Our target was a DUF3192 domain-containing protein from Piscinibacter gummiphilus: MTAALLAALLTACATGANEVSLAQLAKENQANVGQLAIGADRAQTMALMGTKTAKTRDGLVTNPFRTEAFKDAKGARYEIHYYVVAPNRKFQTLKQGQMTPLVFKNDTLVGWGDEALQQAKSVQPGAAR

Our starting binder was this nanobody: QVQLVESGGGLVQAGGSLRLSCAASGSSLRISVAGWYRQAPGKQREVVATSFSGGGALYADSVKGRFTISRDNDKNTVDLQMNNLKPEDTADYYCRATFQPSPFSVSKYWGQGTQVTVSS

The site centred on a target loop running from A37 to D41. Around it lay the helical residues Q35, A43, Q44, A47 and L48, along with D107 in another loop and T108 on a strand.

Residues are numbered sequentially along each chain, without an antibody scheme. Every mutation was made in the binder and compared with the best design so far, the baseline. All structures and effects on binding were computed predictions, not measurements.

## Trial 1: G55D

We began in CDR2, where G55 only grazed the target's Q35. For binding to the target, G55D was predicted to be harmful. The variant had no reliable pose, and so faint an original contact offered little explanation.

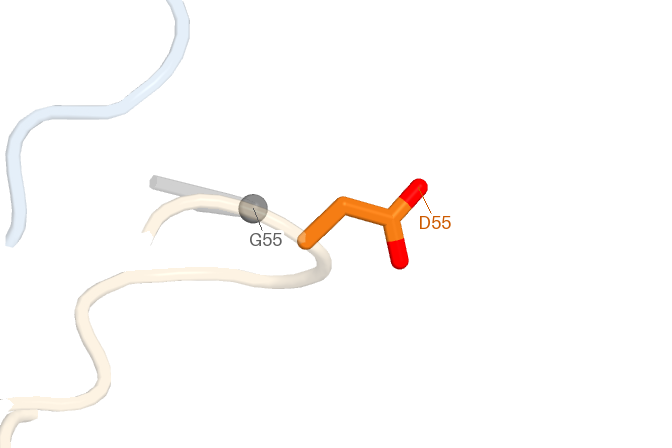
G55D, with the old side chain gray and the new one orange; target residues, blue in close-ups, were too distant to be drawn here. Throughout, dashed lines are the polar contacts of just the one model drawn; the text counts only contacts that most of the models share.

## Trial 2: F104L

In CDR3, F104 rested against the target's V110 and Q119. Computed against the baseline, F104L was strongly negative for binding. The binder could not be placed with confidence. Leucine is hydrophobic too, so the ring's size or flat shape may have mattered.

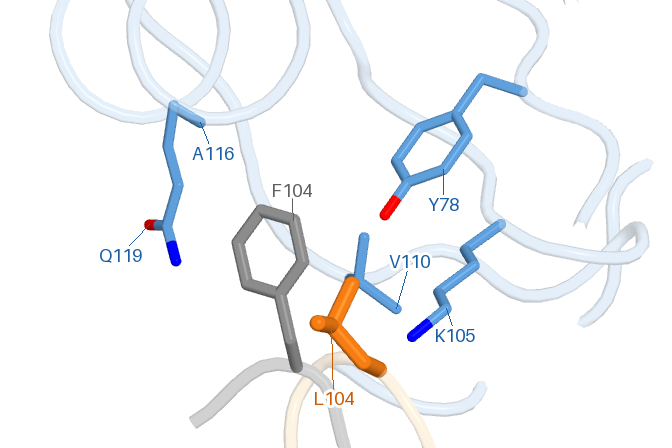
F104L laid onto the baseline pose, with target Y78, K105, V110, A116 and Q119.

## Trial 3: V106N

Two residues along, V106 leaned on the target's T108. In silico, V106N was expected to lower affinity sharply. No dependable pose emerged. Perhaps a polar amide was a poor substitute for valine's compact, nonpolar surface.

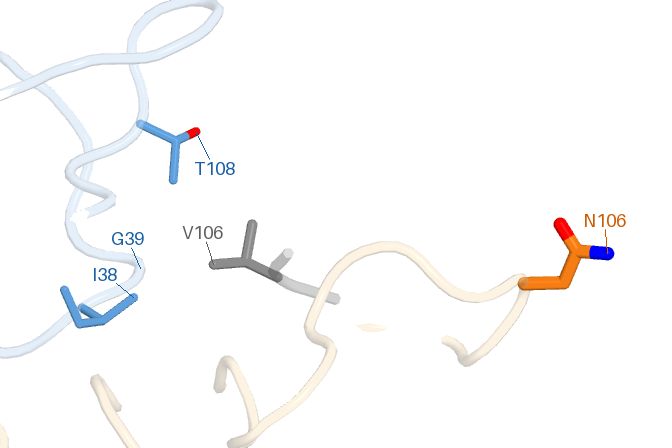
V106N laid onto the baseline pose, with target I38, G39 and T108.

## Trial 4: G54S

Back in CDR2, G54 skimmed the target from G34 to A37. For binding, G54S was predicted to be very harmful, and the pose became uncertain. This close to the target, there may have been no room for a side chain.

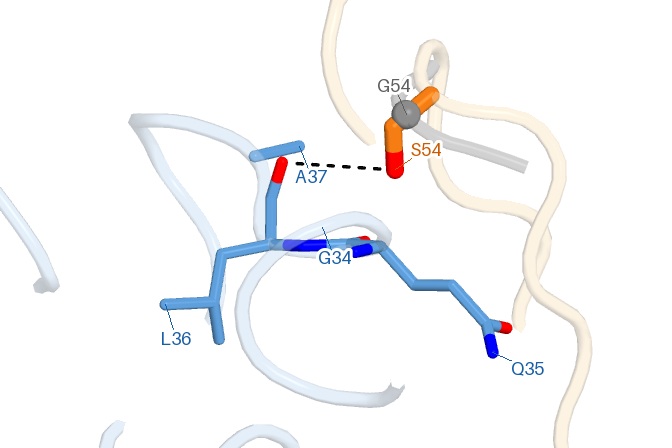
G54S beside target G34, Q35, L36 and A37.

## Trial 5: Q100F

Q100, in CDR3, lay against the target's I38. Compared with the baseline, Q100F came out strongly negative for computed binding, with no trustworthy pose. An aromatic ring can pair well with isoleucine, but here it may have been too bulky or rigid.

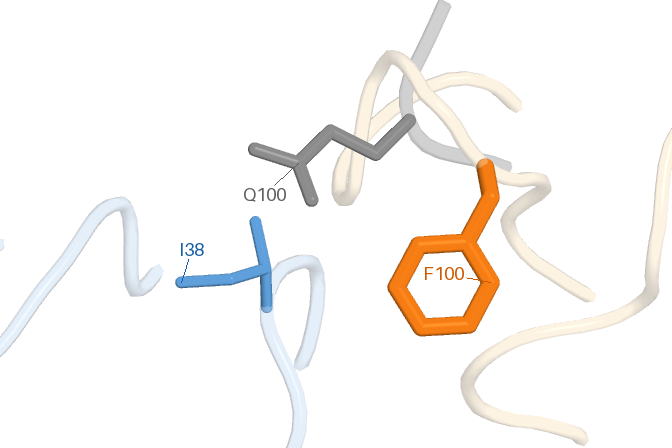
Q100F laid onto the baseline pose, with target I38.

## Trial 6: T98D

T98, also in CDR3, sat against G39 in the target's central loop. In silico, T98D was expected to weaken affinity greatly. The complex was left unresolved. A plausible cost was burying a negative charge against the loop's backbone, not far from the target's acidic D41.

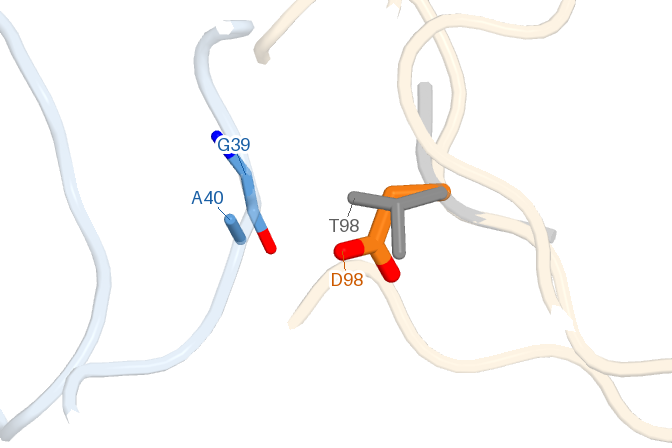
T98D laid onto the baseline pose, with target G39 and A40.

## Trial 7: G55S

We returned to G55 and its faint contact with the target's Q35. For binding, G55S was predicted to be very harmful, again without a reliable pose. Since both charged and neutral replacements lost ground, CDR2 may have needed a backbone shape that glycine adopts most easily.

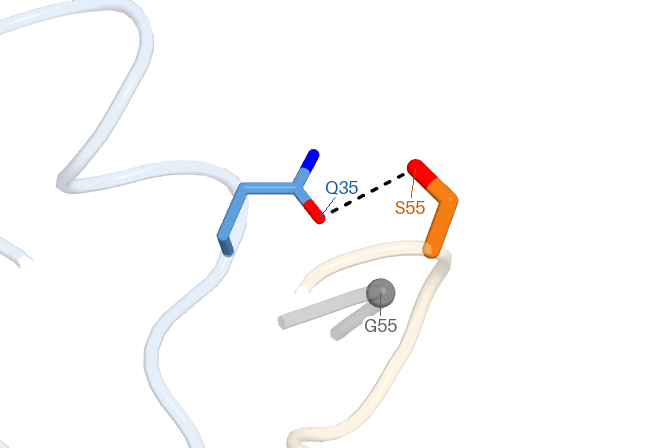
G55S beside target Q35.

## Trial 8: F104S

Serine now replaced the CDR3 ring that met the target's V110 and Q119. Computed against the baseline, F104S was strongly negative for binding. No clear pose remained. As with leucine, losing a broad hydrophobic surface was a likely cause.

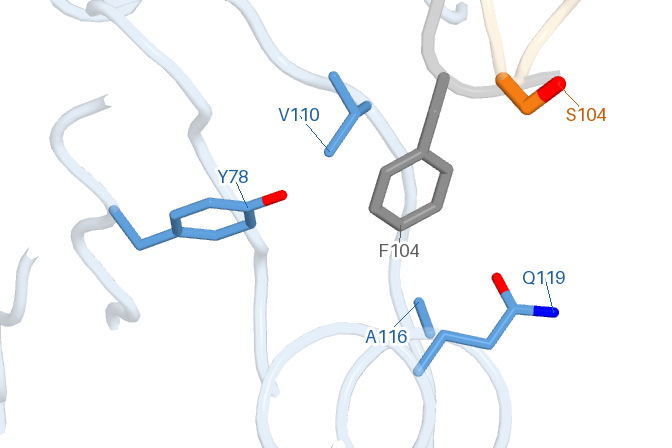
F104S with target Y78, V110, A116 and Q119.

## Trial 9: T98A

Next, the CDR3 threonine against the target's G39 became alanine. In silico, T98A was expected to raise affinity, and it became the baseline.

A98 only brushed the target's I38 and G39, but other residues gained contacts. The binder's V33 formed a backbone-to-backbone hydrogen bond with I38, and its K108 settled against G39 and hydrogen-bonded to that backbone. A small, uncharged side chain probably let the target loop nestle closer, which would also fit the aspartate result.

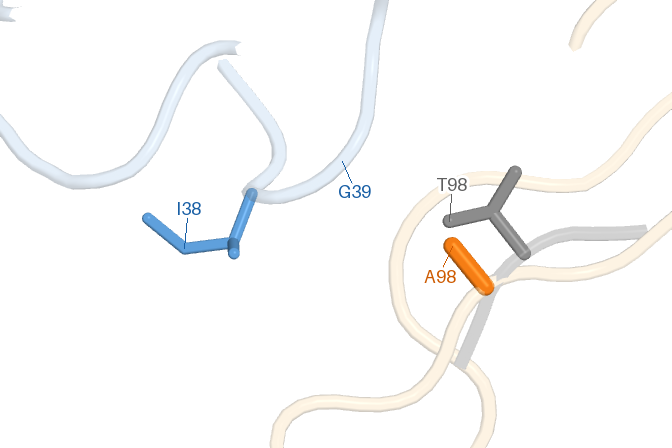
T98A beside target I38 and G39.

## Trial 10: K108L

Besides its contacts with the target's G39, K108 in CDR3 hydrogen-bonded to the target's T108. For binding, K108L was predicted to be very harmful. Leucine hardly reached either partner. Its side chain cannot donate hydrogen bonds, so losing lysine's reach and amino group was the likely cost.

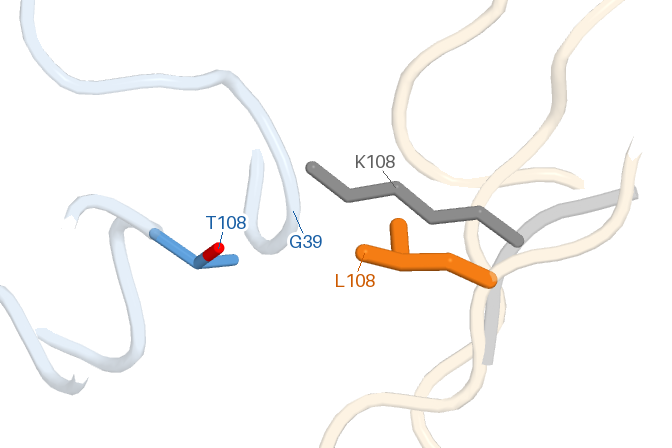
K108L beside target G39 and T108.

## Trial 11: F52L and F104Y

F52, in CDR2, covered the target's L36, A37, A40, Q44 and L48. In this baseline, F104 nestled among the target's Y78, V103, V110, A116, Q119 and A120. Computed against it, F52L with F104Y was strongly negative for binding, and no credible pose emerged. Leucine may have underfilled one patch, or tyrosine's hydroxyl may have disturbed the other; the trial could not separate them.

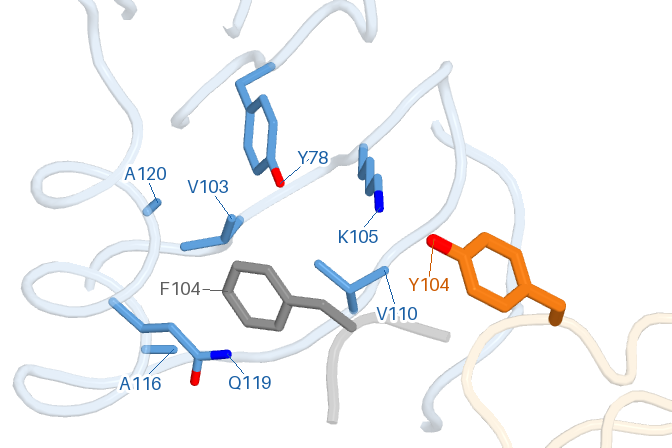
F104Y laid onto the baseline pose, with target residues including Y78, V103, V110 and Q119.

## Trial 12: F104L

F104L came up again, now with A98 present and the original ring in that broader, largely hydrophobic target patch. In silico, it was expected to lower affinity sharply. The pose was once more uncertain, suggesting that leucine could not stand in for the ring in either background.

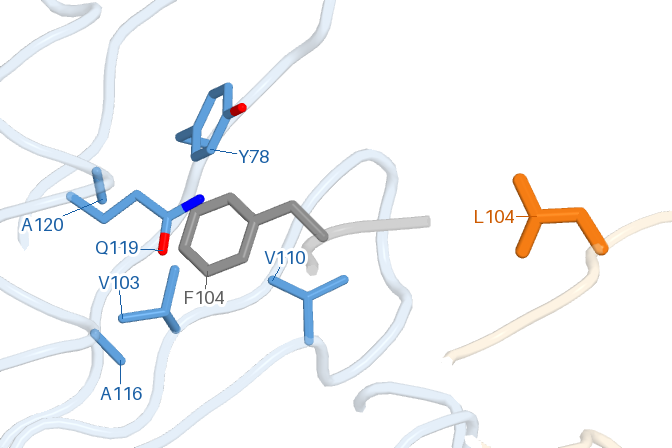
F104L laid onto the baseline pose, with target Y78, V103, V110, A116, Q119 and A120.

## Trial 13: G56S

G56, in CDR2, shared a backbone-to-backbone hydrogen bond with the target's Q35. For binding, G56S was predicted to be harmful.

S56 lay against Q35 and still bonded to it through its own backbone. The binder's S53 gained a hydrogen bond to the target's L36 backbone, and A98 met the target's G39. However, the binder's G54 lost its backbone bond to L36, and F52 slipped off the target's L36 and A40. The rearrangement apparently cost more than it returned.

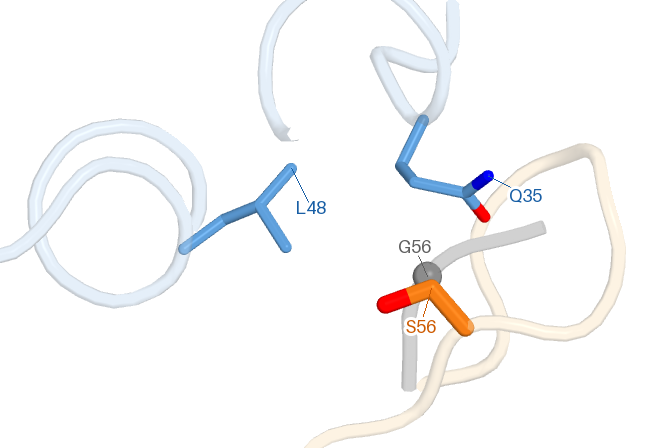
G56S with target Q35 and L48.

## Trial 14: S53Y and L58I

In CDR2, S53 lightly touched the target's L36 and A37, while L58 rested on its Q44 and A47. Compared with the baseline, S53Y with L58I was strongly negative for computed binding.

Y53 met the target's A37, and I58 its A47 and L48. Hydrogen bonds appeared from the binder's G56 to the target's Q35, and from Q100 to the target's V110 backbone. Yet F52 and G54 again lost their hold on the target's L36. That may have contributed, though neither mutation could be blamed alone.

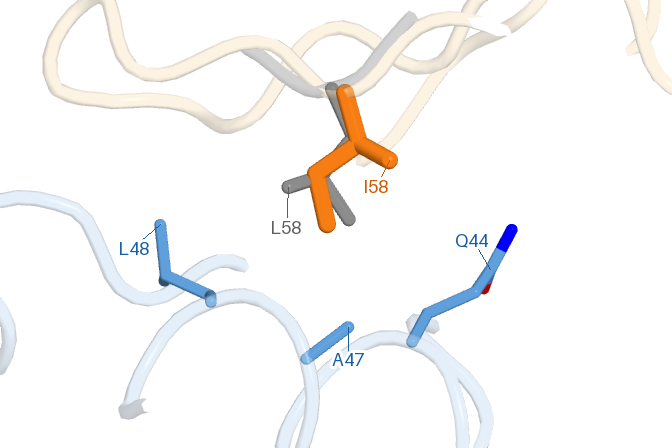
L58I with target Q44, A47 and L48.

## Trial 15: S32N and A34G

In CDR1, S32 touched the target's I38 and hydrogen-bonded to its backbone, while A34 had no consistent target contact. In silico, S32N with A34G was expected to raise affinity, and both joined T98A in the baseline.

N32 kept the hydrogen bond, and the binder's G34 still had no steady partner. A98 and K108 gained packing against the target's G39 and T108, respectively, while V33, G54 and K108 lost hydrogen bonds to the target's backbone. These contacts did not clearly explain the gain, and neither mutation was tested alone.

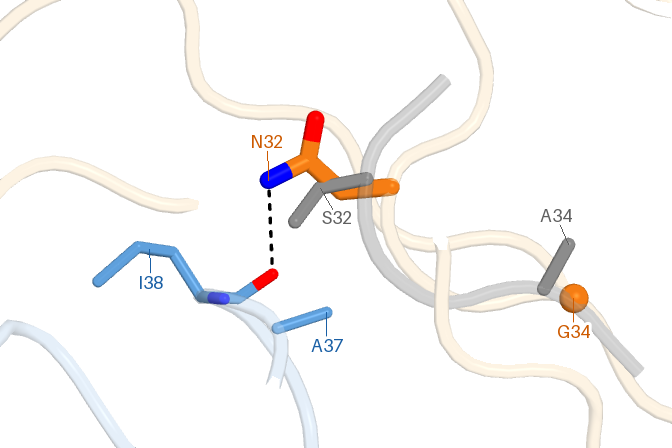
S32N and A34G with target A37 and I38.

## Trial 16: L58N

L58, in CDR2, now lay across the target's helical Q44, A47 and L48. For binding, L58N was predicted to be beneficial, and it was kept.

N58 hydrogen-bonded to the A47 backbone while staying against L48, and the pose shifted. In the binder's framework, Y37 gained a hydrogen bond to the target's D41 and packing against its Q44, and V47 reached its A43. The binder's T50 lost a hydrogen bond to Q44, and F52 left the target's L36 and A40. The amide, offering a bond that neither leucine nor isoleucine could, may have favored this new seating.

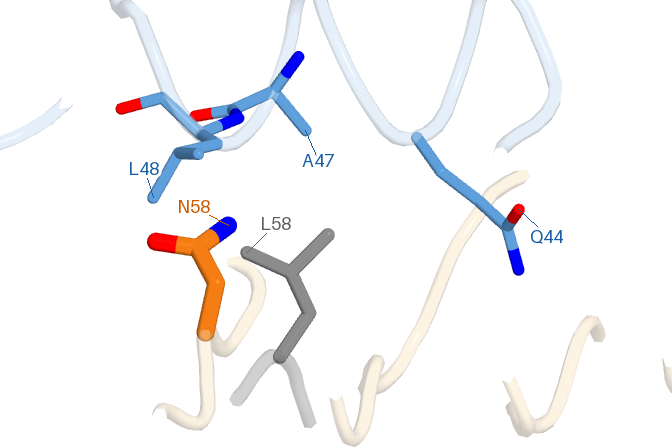
L58N with target Q44, A47 and L48.

## What the predictions favored

The best design carried S32N, A34G, L58N and T98A. It had a confidently modelled interface and was predicted to bind far better than the start: QVQLVESGGGLVQAGGSLRLSCAASGSSLRINVGGWYRQAPGKQREVVATSFSGGGANYADSVKGRFTISRDNDKNTVDLQMNNLKPEDTADYYCRAAFQPSPFSVSKYWGQGTQVTVSS

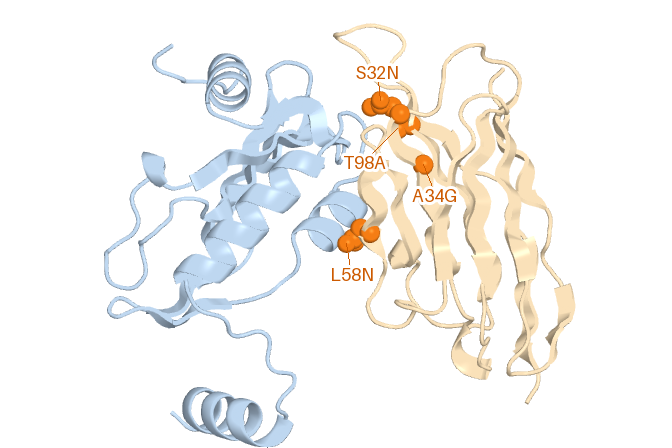
The final complex, with the target pale blue, the binder pale orange and side chains that differ from the start as orange spheres.

So what did this target want? At its central loop, the predictions favored a close fit: small, uncharged A98 against the target's G39, supported by packing from the binder's V33, Q100 and V106. N32, which arrived together with G34, bonded to the target's I38 backbone. The binder's positive R96 and K108 formed salt bridges with the target's D41, and K108 also bonded to the target's T108.

Along the target's helix, they favored a hydrogen-bonding amide at binder position 58, with F52, T50 and the framework's Y37 and V47 supplying packing. They also preferred phenylalanine at 104, although it was tested only in earlier baselines and was not among the final pose's contacts.

Finally, the predictions argued against replacing the binder's glycines at 54 to 56, and against an acid at 98, an aromatic ring at 100, a smaller residue at 104, a polar amide at 106, or a hydrophobic replacement for lysine at 108.